Designing a minibinder against an Actinosynnema anti-sigma factor antagonist

The target is an anti-sigma factor antagonist from Actinosynnema: MGLKVSKHRVDHGEGSFLVAGISGVVDLFTSPKLWTELVVEEIDEGAFLVVLDLERVESLDHHGLGVLAGALARVRANGGALALAGVGETVLDALELARFDEIIPIADTVEEAIAMASGEEPAP

The starting binder has 94 residues: SKELRELAEKYIEKVFEAYQKYVKPGEYELSEEEKKKIMEEKEKLRKEFVKKVKELAEKEGLDERVLEVLEKNKTMDLFVIAAEIFAVEELLDQ

The site is mostly helical. Binder helix 1 lies across target W35, G66 and R74, the following loop passes target F29 and P32, and helix 4 runs from target H62 to F100 and I103. None of these binders has been made or assayed, so all structures and outcomes are computed predictions. Each round alters the parent sequence, the best design so far.

Round 1. Were the binder to take on V23F and E27P, predicted binding would stay about the same. Phenylalanine extends the loop's reach from target P32 to L28 and F29, while proline gives up a faint contact with F29. The effects may cancel, and neither change is kept.

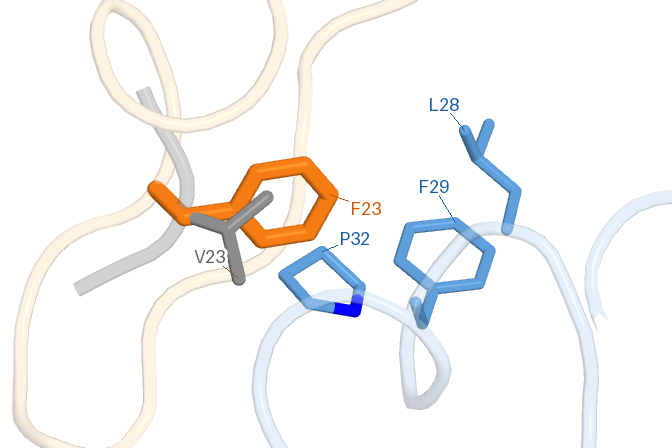
V23F beside target L28, F29 and P32, with the old side chain gray, the new one orange and target residues blue. Here and below, any dashes link polar atoms that lie close in one sampled model; the text counts only contacts that most of the models share.

Round 2. In this binder, A83G sharply reduces predicted binding. The alanine rests against target F100, and with glycine the complex cannot be modelled reliably. Losing the methyl group probably removes packing and loosens helix 4, so alanine stays.

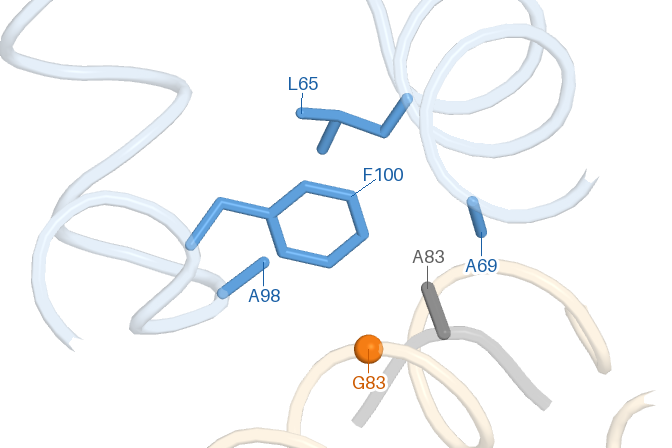
A83G with target L65, A69, A98 and F100.

Round 3. For Q20I, the predicted verdict is probably unfavorable. Glutamine in helix 1 hydrogen-bonds to target T36 and the backbone of P32. Isoleucine has no polar group to offer and only grazes T36. The parent sequence stands.

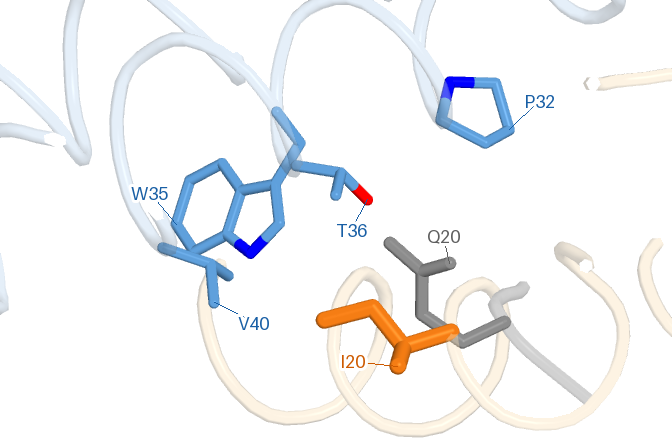
Q20I with target P32, W35 and T36.

Round 4. Were the binder to adopt V23I and Y28E, the expected result would be improved binding. Isoleucine keeps the loop against target P32 with a larger hydrophobic side chain, while position 28 trades contact with target G2 for a light touch on F29. This round cannot divide the credit, and both changes enter the parent sequence.

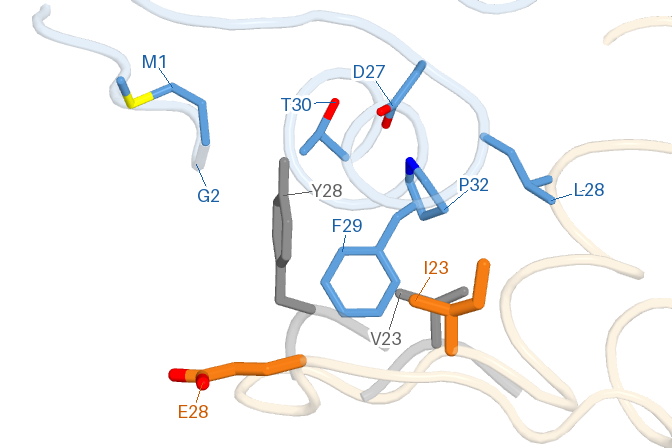
V23I and Y28E with target G2, L28, F29 and P32.

Round 5. In this binder, E27Q boosts predicted binding and is carried forward. Both side chains merely brush target F29, so contacts do not explain the gain. Removing a negative charge from an acidic loop may help.

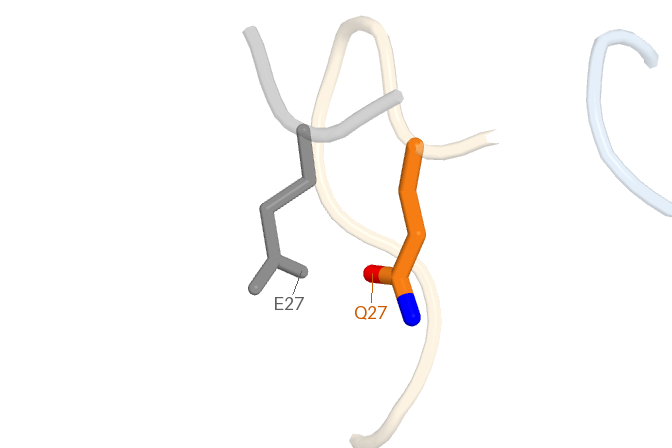
E27Q, with no target residue near enough to draw.

Round 6. For I23V, the computed verdict is strongly unfavorable. In the current parent sequence, I23 nestles against target L28, F29 and P32, whereas valine scarcely reaches F29. This reversal isolates position 23 and suggests that the extra carbon helps fill the hydrophobic patch. Isoleucine stays.

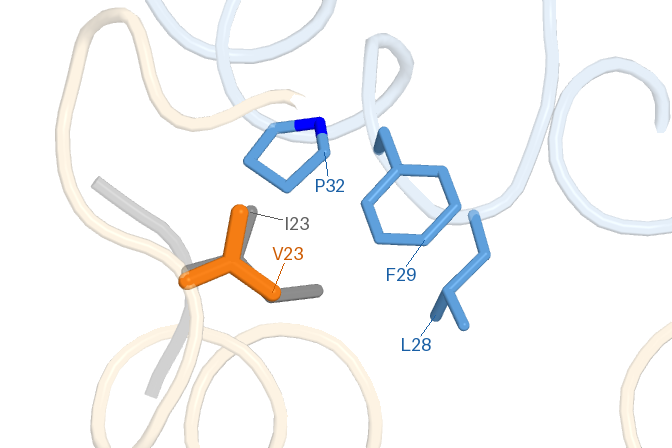
I23V with target L28, F29 and P32.

Round 7. Were the binder to take on A18V, the result would be a large predicted loss of binding. Neither residue holds a contact with the target. The branched side chain may disturb helix 1, since binder I12 loses target W35 and A69. The change is dropped.

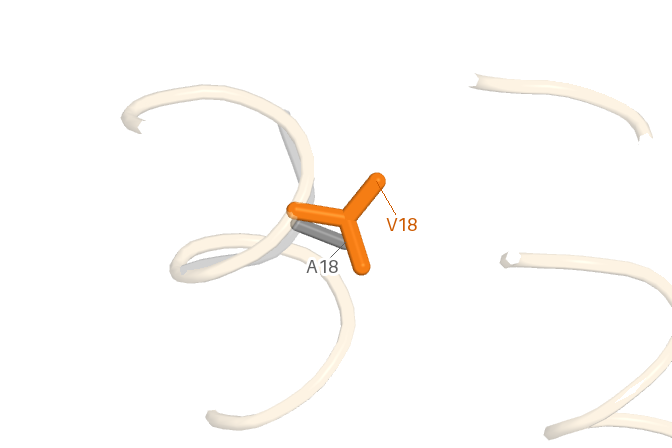
A18V, with no target residue near enough to draw.

Round 8. In this binder, A87V greatly reduces modelled binding and is set aside. Either residue meets target R99, F100 and I103, but binder A83, one turn away, loses target L65. In this parent sequence, the added bulk may shift how helix 4 sits.

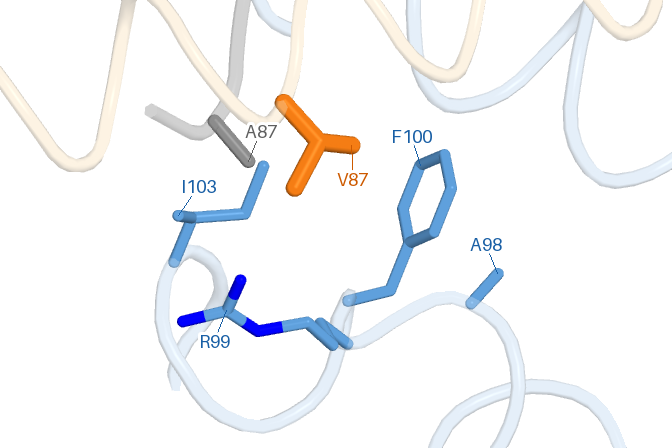
A87V with target R99, F100 and I103.

Round 9. For E9I, K54Y and E89V together, the predicted verdict is strongly unfavorable. Isoleucine in helix 1 touches target A69 and A73 but forfeits the salt bridge to R74. Binder positions 54 and 89 make no lasting target contact, though they could affect the fold. The cause is not isolated, and none is kept.

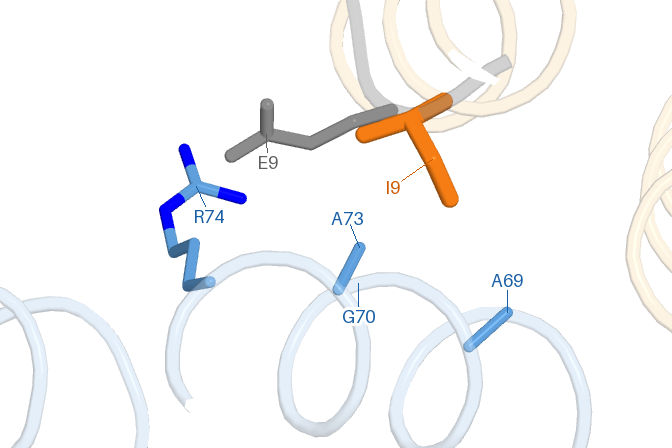
E9I with target A69, A73 and R74.

Round 10. Were the binder to adopt Q27R, E28Y and F79D, predicted binding would fall steeply. In the loop, arginine leaves target F29 and tyrosine meets target K33. In helix 4, F79 covers target H62, H63 and G66, whereas aspartate only skims H63. A short, charged group is probably a poor cover for this surface, although the loop changes may contribute. The parent sequence stands.

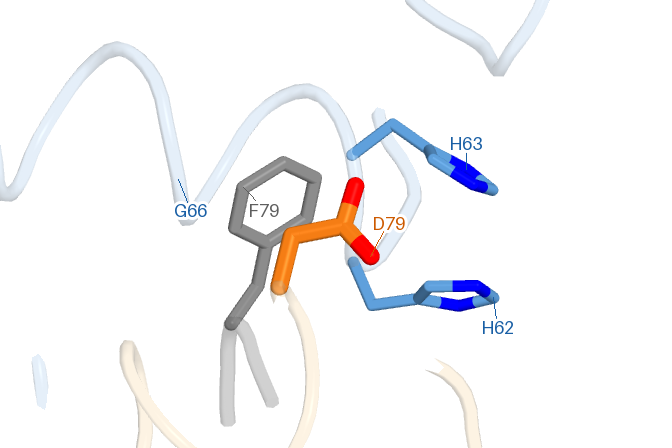
F79D with target H62, H63 and G66.

Round 11. In this binder, combining E9I, F79M and A83V leaves predicted binding about the same. The salt bridge from position 9 to target R74 disappears again, methionine retains only target H62, and valine meets target L65 and F100 as alanine does. Gains and losses may offset each other. Nothing is carried forward.

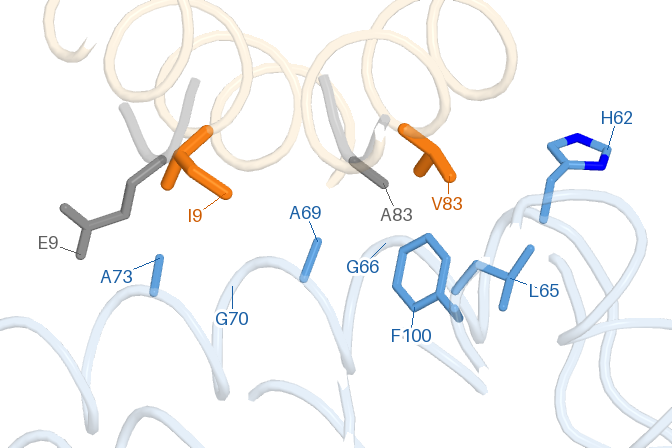
A83V and E9I with target L65, A69, A73 and F100.

Round 12. For Y19F, I23Q and E29K, the computed verdict is strongly unfavorable. Phenylalanine preserves the ring's packing in helix 1 but lacks the hydroxyl that bonds to target H63. Polar glutamine keeps target P32 but loses L28 and F29, while binder position 29 stays marginal. Either of the first two changes could explain the loss, and all are discarded.

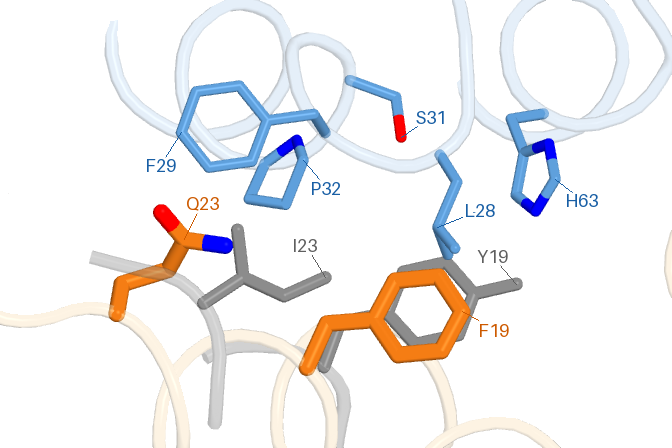
Y19F and I23Q with target L28, F29, P32 and H63.

Round 13. Were the binder to take on F79M, A83V and A87V, predicted binding would improve. Methionine lies against target H62 and G66, V83 against target L65 and F100, and V87 against target R99, F100 and I103. A87V is harmful alone in round 8, where position 83 loses target L65, but here that contact survives. Perhaps the larger V83 spans the gap while flexible methionine lets the helix settle. All three join the parent sequence.

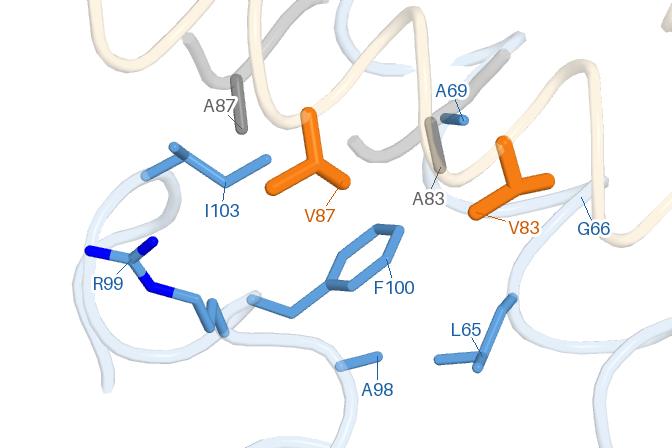
A87V and A83V with target L65, R99, F100 and I103.

Round 14. In this binder, S31T does not appreciably alter predicted binding. Neither small hydroxyl side chain engages the target from this loop position, and serine stays.

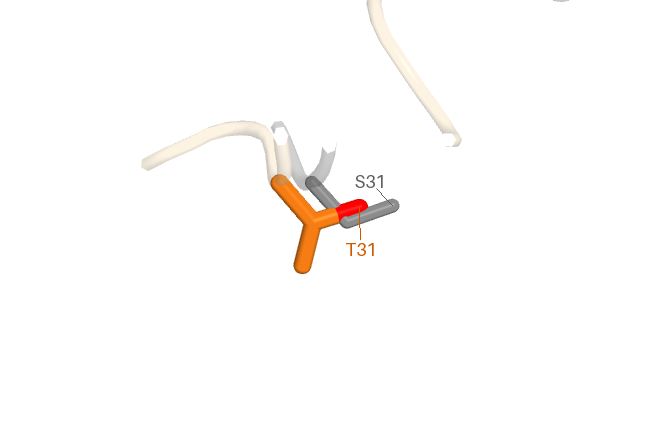
S31T, with no target residue near enough to draw.

Round 15. For E13W and D77Y, the modelled verdict is strongly unfavorable. Tryptophan in helix 1 leans on target W35 and R74 but cannot replace glutamate's salt bridge to R74. Tyrosine loses the slight contact that binder loop residue D77 makes with target H62. The missing charge pair is a plausible cause, though not an isolated one. Neither change is kept.

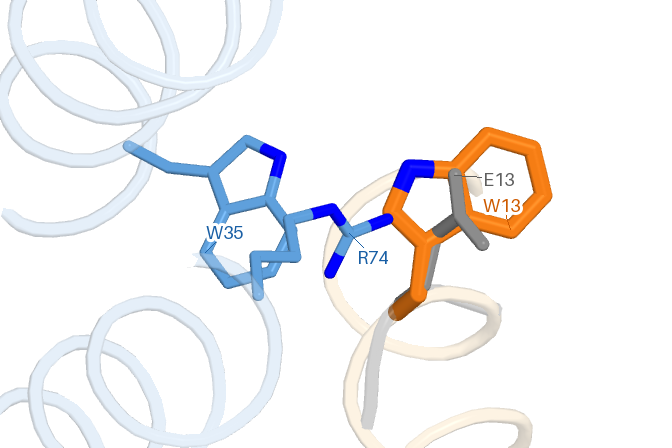
E13W with target W35 and R74.

Round 16. Were the binder to adopt Q20Y, I23Y and E29D, the expected result would be a loss of binding. Y20 meets target W35 and hydrogen-bonds to T36, but gives up the bond to the P32 backbone. Binder Y23 and D29 make no stable target contact, and binder Y19 loses its bond to target H63. The new contacts apparently fail to repay these losses, and the parent sequence stands.

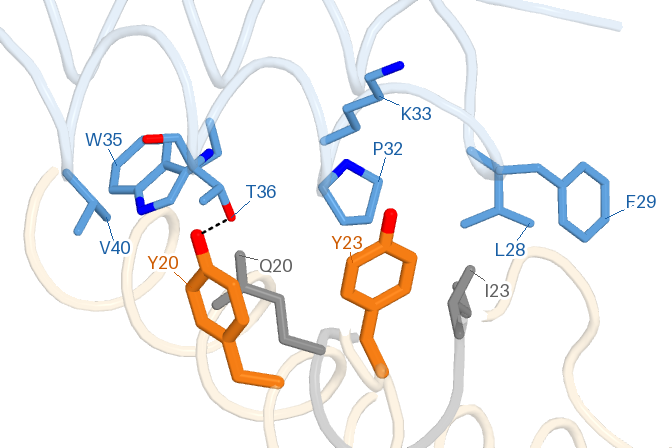
Q20Y and I23Y with target L28, F29, P32, W35 and T36.

Round 17. In this binder, Q27W sharply reduces predicted binding. Q27 by now rests on target F29, which tryptophan only grazes, and binder I23 loses F29 too. The bulky ring may displace the loop, so glutamine stays.

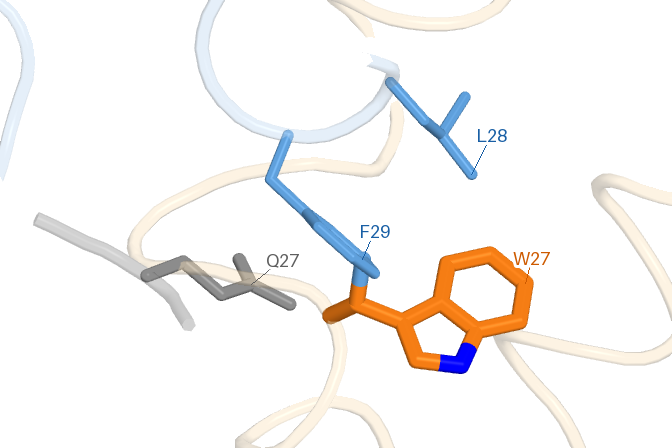
Q27W with target L28 and F29, the old binder laid onto the new pose.

The best design comes from round 13. It carries V23I, E27Q, Y28E, F79M, A83V and A87V, and is predicted to bind far better than the start: SKELRELAEKYIEKVFEAYQKYIKPGQEELSEEEKKKIMEEKEKLRKEFVKKVKELAEKEGLDERVLEVLEKNKTMDLMVIAVEIFVVEELLDQ

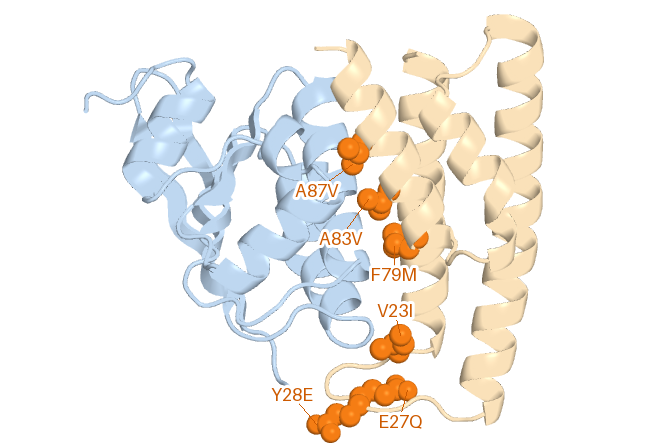
The final complex, with the target pale blue, the binder pale orange and side chains that differ from the start as orange spheres.

The predictions favor a binder with close hydrophobic packing bordered by polar contacts. In helix 1, I12 and F16 cover target W35 and G66, though neither is varied here. Glutamates at 9 and 13 pair with target R74, and Y19 and Q20 supply hydrogen bonds to target H63, T36 and P32. In the loop, the preferred residues beside target L28 and F29 are isoleucine at 23 and glutamine at 27.

In helix 4, the predictions favor M79, V83 and V87 as a set, spanning target H62, L65, F100 and I103, while binder E90 pairs with target R76. They argue against valine at 18 or 23, tryptophan at 27, glycine at 83 and valine at 87 on its own. Less directly, they also discourage aspartate at 79 and exchanging the polar contacts of helix 1 for hydrophobic bulk.